# Reading a minibinder interface on a DUF1934 protein

A cysteine flanked by glycines sits in a loop at one side of this binding site. The rest of the site includes a hydrophobic patch and a stretch rich in aspartate and glutamate. The target is a DUF1934 domain-containing protein from Oscillospiraceae, possibly a single domain of it, and the binder is a helical miniprotein of 86 residues.

Target sequence: MKTEQENCTVAVRGIQRVEGDEDVVELVTGGRFTVHSGRWLIRYEESDDTGYGGCHTSLRFDPEKGQVILLRTGAVHSQLIVEEGKRHQCTYDTGCGTIILGVNGSRIAADLDEQGGTLEFHYSLDVNTALVSENDVYITVIPR

Starting binder: MSKKNENVKAKASDSYIFNQLFRLKLKYLALQQKIKNGELSDEEVKEKLEEILEELYELEEIAKKNKSRYYKKIKALVKKVEQQLQ

Backbone model:
């Protein structure tokens, strides 16, 4: 049988700051946690409360690069490359047009093995180097 | 959470409103960049601004009904887009 099943519980705490306002989102949900060739995948479904209802979020963590690729698919499509100490230009489809976002990775820290653990990553977003948001993400993975 | 629960979920949370406002700010910034680069005609600019404004009016109404702490920020963006359409 070839079925992609949930194999973990994913606890997510996201903090987003925009123009002096701060929003905190917490989500505990079923998800999928795998590793392949030293690179980790964490996948979960977003909730309606986050504003990303109808989306799946995939996090691909590469500890050698110090890089997390944050992919959202479904109702919203975006791919952000968060790399410690580097700025990546990423396209973001707003549904009415595309914007190029600067994704400035700062700290990425992880304590992961095949029994789960933690991943945290921090980044800011800019448009033409003008700051539009700051983000802190904390992930805990508990296998089932 | 099922698809139906996404559509009939409780009244909009502040986090939902926050994220929708951020999305609309990005749409607005994307449009301003295209205008600056000369990629759009005057009619296209007007059409895109009206589209953003329509979405903003919808969000403003949701924010008002839910007494969102972001209501004031939404109204500020509405005003900015309206002034550009003048």

All structures and binding changes here are computed for each variant, not measured. Each variant carries a mutation in the binder and is compared with the parent, the best design up to that point.

## N5S

What would you expect N5S to do to binding, if anything?

Prediction: Probably nothing. Binder position 5 lies in a loop near the N-terminus, where neither asparagine nor serine makes a steady contact with the target. Exchanging small polar side chains here leaves little to gain or lose, and the parent stays.

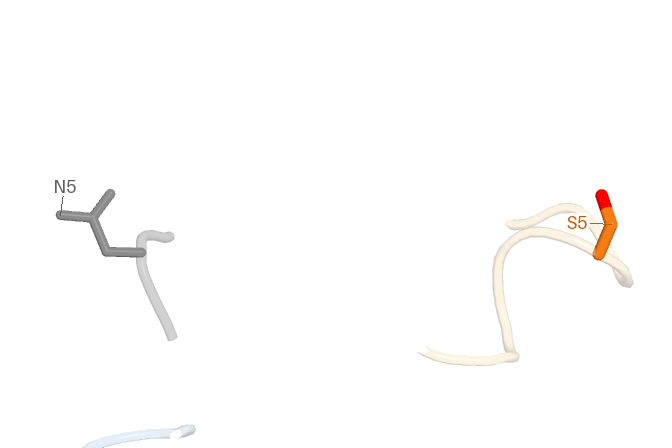
N5S is shown with the old binder overlaid on the new pose, the old side chain gray and the new one orange; target residues, blue in close-ups, are too distant to appear. Only one of the repeated predictions is pictured each time, with dashes for its possible hydrogen bonds; some don't hold up in repeat predictions, and the text doesn't count them.

## F22V

Does F22V strengthen binding to the target?

Prediction: No, binding gets weaker. In helix 1, the binder's F22 rests against target V18, L125, V132 and S133. Valine only grazes target Q16 and V18, and binder S13 loses its hydrogen bond to the backbone of target D49. Valine is hydrophobic too, but is probably too short to span the patch that the ring covers. F22 stays.

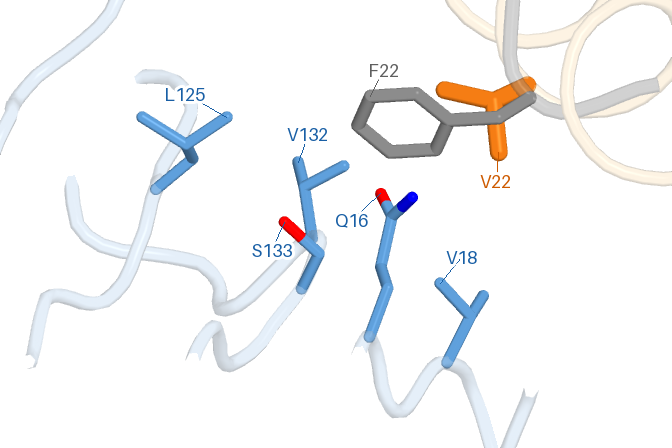
F22V is shown with target Q16, V18, L125, V132 and S133.

## K34R

Is the K34R variant likely to gain or lose affinity?

Prediction: Likely to gain affinity. The binder's K34, in helix 1, has no lasting contact with the target, whereas arginine hydrogen-bonds to the backbone of target C96. Binder A30 also settles against target G97, although binder R69 loses its salt bridge to target D23.

Both side chains are positive, so the gain probably comes from arginine's longer reach and broad hydrogen-bonding tip, which suit an exposed loop backbone. K34R is carried forward.

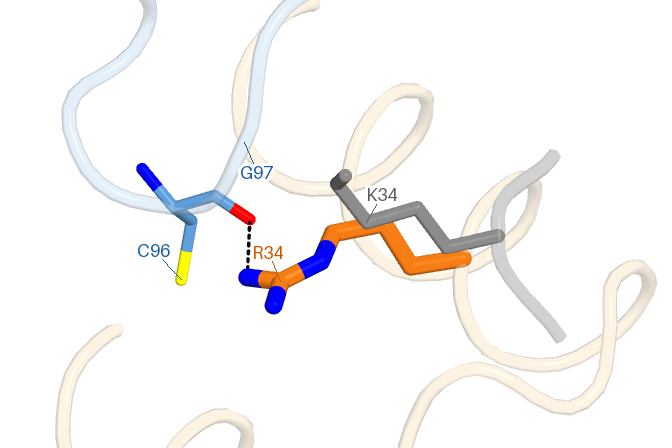
K34R is shown with target C96 and G97.

## Y70M

How would you summarise the effect of Y70M on binding?

Prediction: Enhanced binding. The parent's Y70, in helix 3, lies against target D21 and hydrogen-bonds to target D23. Methionine keeps the D21 contact and gives up the hydrogen bond. Meanwhile binder R69 regains its salt bridge to D23, and binder F18 picks up target E22.

Removing the tyrosine hydroxyl may leave D23 more available to a charged partner. Y70M joins K34R in the parent.

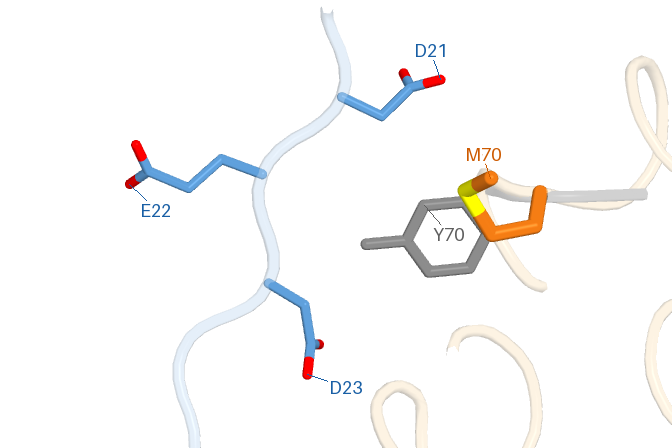
Y70M is shown with target D21, E22 and D23.

## F18R

Is there any binding benefit from F18R?

Prediction: None. It is a major liability. The binder's F18, in helix 1, spreads across target Q16, V18, D21, E22 and D23. Arginine touches only D23, forming a salt bridge with it. Binder contacts elsewhere also disappear: S13 with the target's D49 backbone, L26 with target I99, and K48 with target C96.

A positive charge looks natural beside acidic residues, but apparently cannot replace a flat ring lying along these strands. The parent keeps F18.

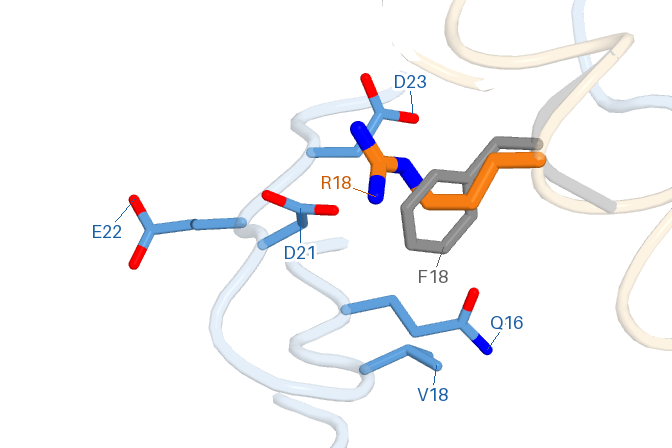
F18R is shown with target Q16, V18, D21, E22 and D23.

## L26T

What does L26T do to binding?

Prediction: Decline, and a steep one. The binder's L26, in helix 1, nestles against target Y92 and I99. With threonine, the complex cannot be modelled with confidence, so its new contacts are unknown. A shorter, more polar side chain plausibly suits this hydrophobic surface poorly, and threonine is also less comfortable in a helix. L26 stays.

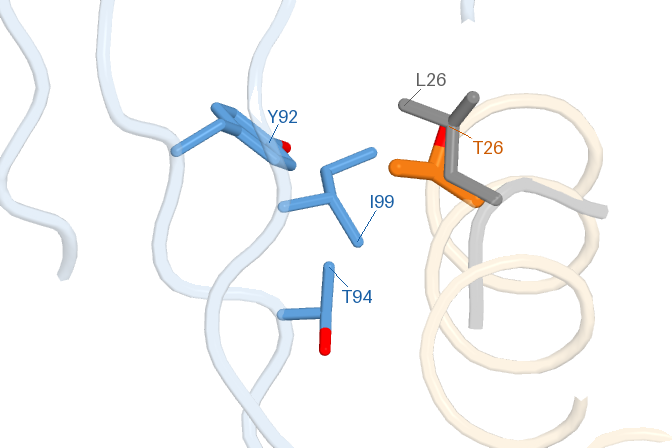
L26T is shown with target Y92, T94 and I99.

## F18V

How would you expect F18V to change binding, if at all?

Prediction: Probably weaken it. The broad footprint of binder F18 shrinks to target D23 and V25. Binder S15 trades its hydrogen bond to target D23 for contacts with target V25 and the E26 backbone, and binder Y16 gains a backbone hydrogen bond to target D49. However, binder F22 loses target V18, and binder K25 loses its salt bridge to target E19.

Without the ring, helix 1 seems to shift, and the new contacts do not appear to make up for the old. The mutation is dropped.

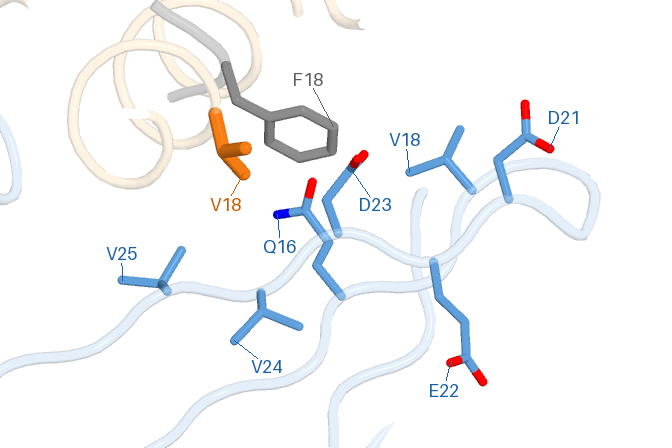
F18V is shown with target Q16, V18, D21, E22, D23, V24 and V25.

## K25L

Does K25L make the binder hold the target more tightly?

Prediction: No, binding gets much weaker. The binder's K25 reaches from helix 1 to form a salt bridge with target E19, while leucine finds no steady partner. Binder F18 also loses target E22, and binder R34 and I52 both lose target C96. The charge pair may help position the helix, which would explain losses so far away. K25 stays.

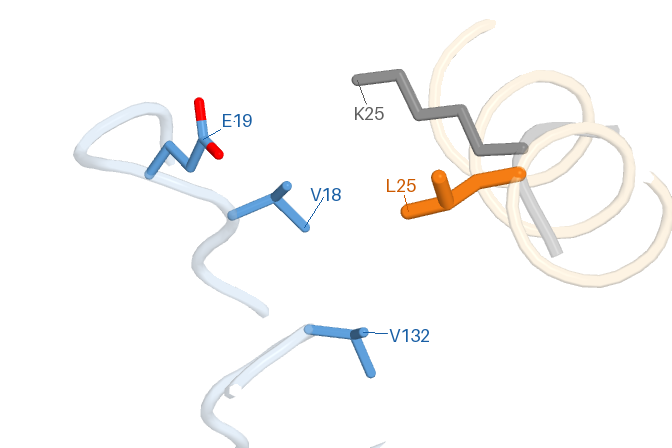
K25L is shown with target V18, E19 and V132.

## K25Y

Would you expect K25Y to gain or lose affinity?

Prediction: Likely to lose a great deal of affinity. Tyrosine at binder position 25 gives up the salt bridge to target E19 and merely brushes target V132. With aliphatic and aromatic replacements both faring badly, the likeliest explanation is the missing positive charge. The parent is unchanged.

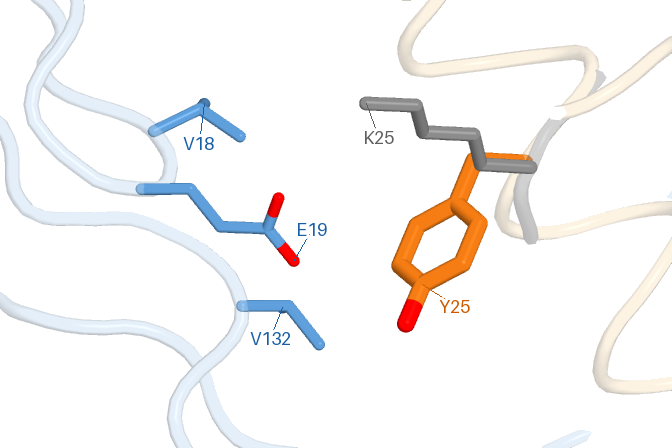
K25Y is shown with target V18, E19 and V132.

## D14H

What is the consequence of D14H for binding?

Prediction: Essentially unaltered binding. The binder's D14, near the start of helix 1, hardly meets target D23. Histidine rests against D23 and hydrogen-bonds to the target's E22 backbone, while binder Y16 gains a backbone hydrogen bond to target D49.

Removing a negative charge beside acidic residues sounds helpful, but binder R69 loses its salt bridge to D23 and binder F22 loses target L125. Gains and losses may cancel, and D14 stays.

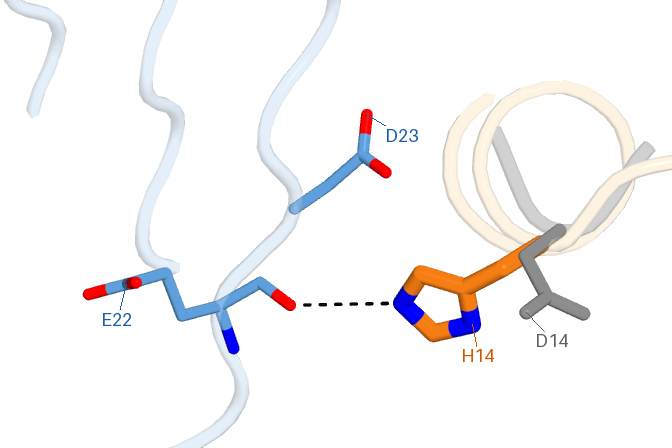
D14H is shown with target E22 and D23.

## N19Y

Does binding benefit from N19Y?

Prediction: No benefit, no harm. In helix 1, the binder's N19 hydrogen-bonds to the backbone of target T50. Tyrosine instead leans on target G51 and Y52, and binder F22 loses target L125. Ring packing seems a roughly even exchange for what is lost, so the parent keeps N19.

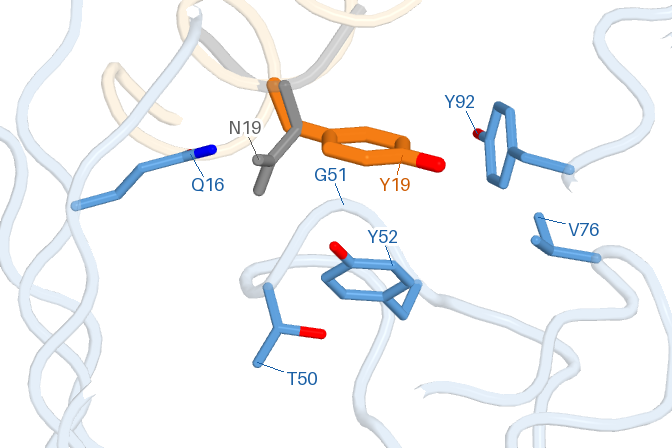
N19Y is shown with target Q16, T50, G51, Y52, V76 and Y92.

## K73Q

Which verdict describes the effect of K73Q on binding?

Prediction: Decline. From helix 3, the binder's K73 forms a salt bridge with target D21 and a hydrogen bond to the target's E19 backbone. Glutamine manages only a hydrogen bond to D21. A neutral amide is probably a poorer partner for this acidic turn than a long, positive side chain. K73 stays.

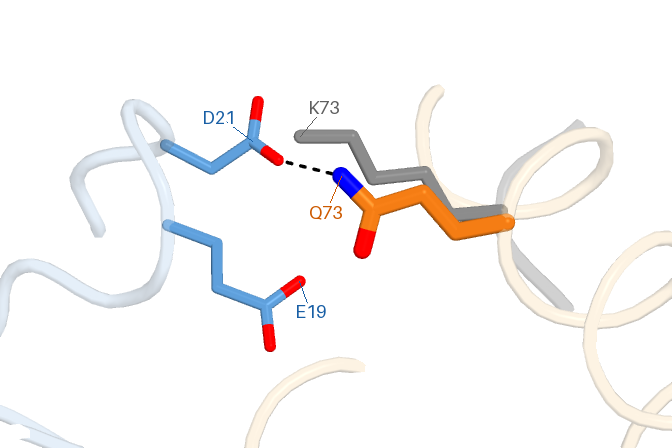
K73Q is shown with target E19 and D21.

## Y16F

What, if anything, would you expect Y16F to do to binding?

Prediction: Probably nothing. The binder's Y16, early in helix 1, lies against target G51, and phenylalanine does the same. The hydroxyl appears to contribute little, and the mutation is not adopted.

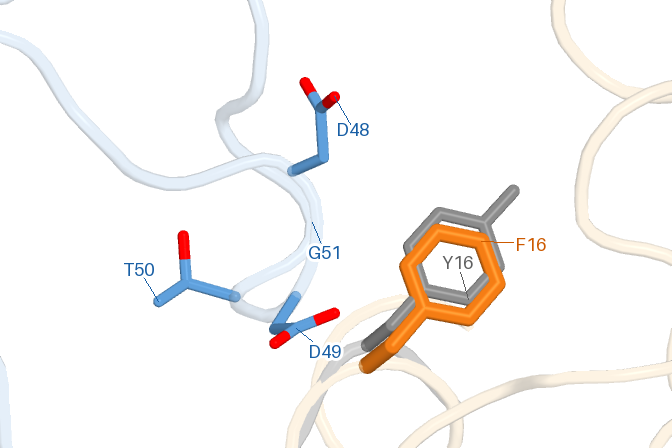
Y16F is shown with target D48, D49, T50 and G51.

## Y16A

Does Y16A strengthen binding?

Prediction: Yes, it strengthens binding. Alanine gives up the ring's packing against target G51 and only skims target D48, D49, T50 and G51. The gains come further along helix 1, where binder R23 now hydrogen-bonds to the G51 backbone and rests against target V76.

Since phenylalanine behaves like tyrosine, the ring's bulk may be the obstacle, with alanine making room for R23 to engage. Y16A is carried forward with K34R/Y70M.

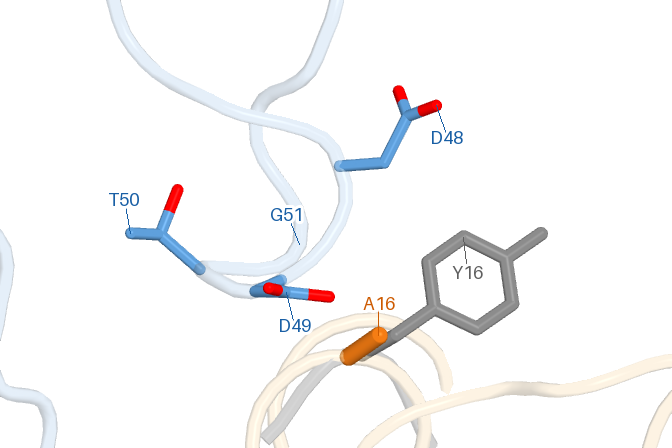
Y16A is shown with target D48, D49, T50 and G51.

## M70F

Is the M70F variant likely to gain affinity or lose it?

Prediction: Likely neither; affinity probably holds. Phenylalanine at binder position 70 sits against target D21 as methionine does, although binder F18 loses target E22. A ring is therefore tolerated, which fits the idea that tyrosine's drawback is its hydroxyl. M70 stays.

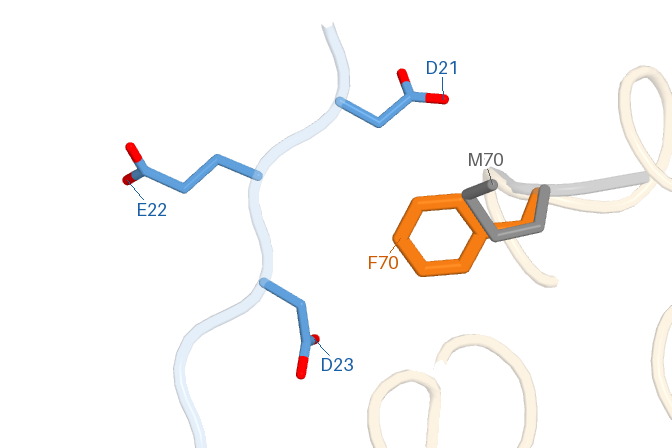
M70F is shown with target D21, E22 and D23.

## A30N

How would you sum up binding in the A30N variant?

Prediction: Greatly reduced binding. The binder's A30, in helix 1, fits against target T94 and G97 in the cysteine loop. Asparagine contacts target I99 instead, and binder R34 and K48 both lose target C96. Added packing between binder K73 and target D21 does not compensate.

The larger, polar side chain probably prevents the loop from lying close to the helix. A30 stays.

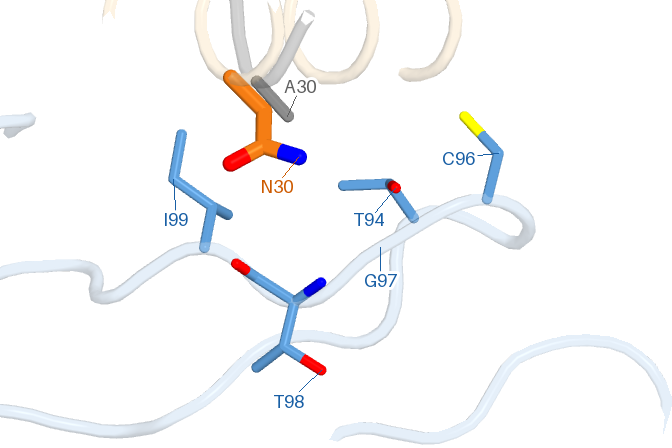
A30N is shown with target T94, C96, G97, T98 and I99.

## F18T

Is anything gained in binding from F18T?

Prediction: No, it is a liability. Of the target residues under binder F18, threonine retains only D23. Binder S15 gains target V25, but binder F22 loses target V18, binder K25 loses its salt bridge to target E19, and binder M70 loses target D21.

Charged, small hydrophobic and small polar replacements all fall short here, suggesting that the ring's size and shape matter. F18 stays.

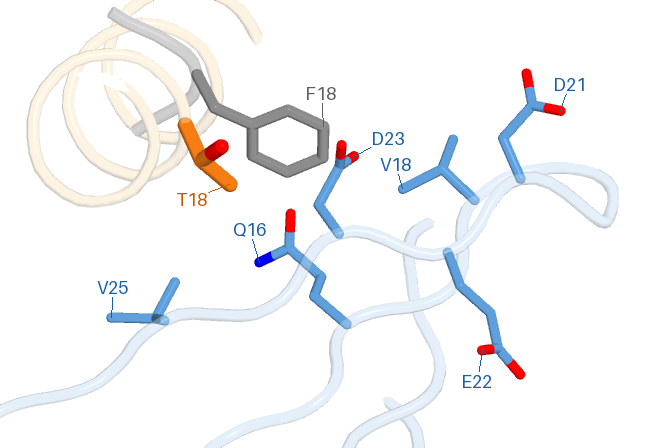
F18T is shown with target Q16, V18, D21, E22, D23 and V25.

## The resulting design: Y16A/K34R/Y70M

The best design overall carries Y16A/K34R/Y70M. It is predicted to bind far better than the starting binder, and its interface is modelled with confidence.

Final binder: MSKKNENVKAKASDSAIFNQLFRLKLKYLALQQRIKNGELSDEEVKEKLEEILEELYELEEIAKKNKSRMYKKIKALVKKVEQQLQ

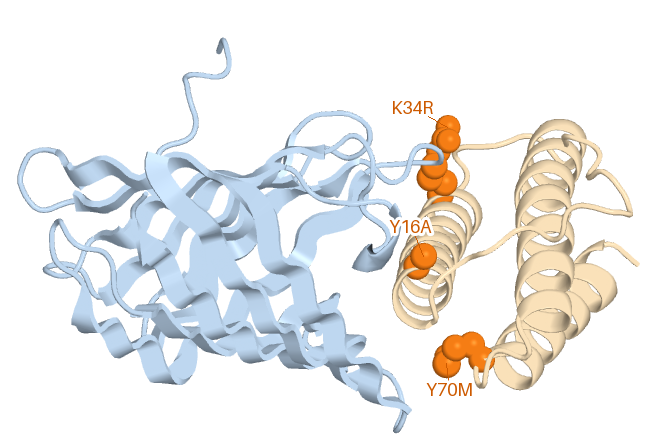
The whole final complex is shown with the target pale blue, the binder pale orange and the mutated side chains as orange spheres.

## What this target wants from a binder

The predictions favor a helix 1 with large hydrophobic anchors: F18 across the target's Q16 to D23 stretch, F22 against target V18, V132 and S133, and L26 against target Y92 and I99. They also favor positive side chains placed to meet the acidic turn, with binder K25 at target E19 and binder K73 at target D21.

Where the binder meets target backbone, the predictions favor small residues working alongside arginines. Binder A30 and R34 suit the target's C96 loop, while A16 appears to let binder R23 reach target G51. Binder position 70 does well with methionine or phenylalanine, and positions 5, 14 and 19 tolerate the substitutions tried.

On the same computed evidence, avoid shrinking the hydrophobic anchors, trading the F18 ring for a charge, neutralising K25 or K73, enlarging A30 to a polar residue, or putting a ring at binder position 16.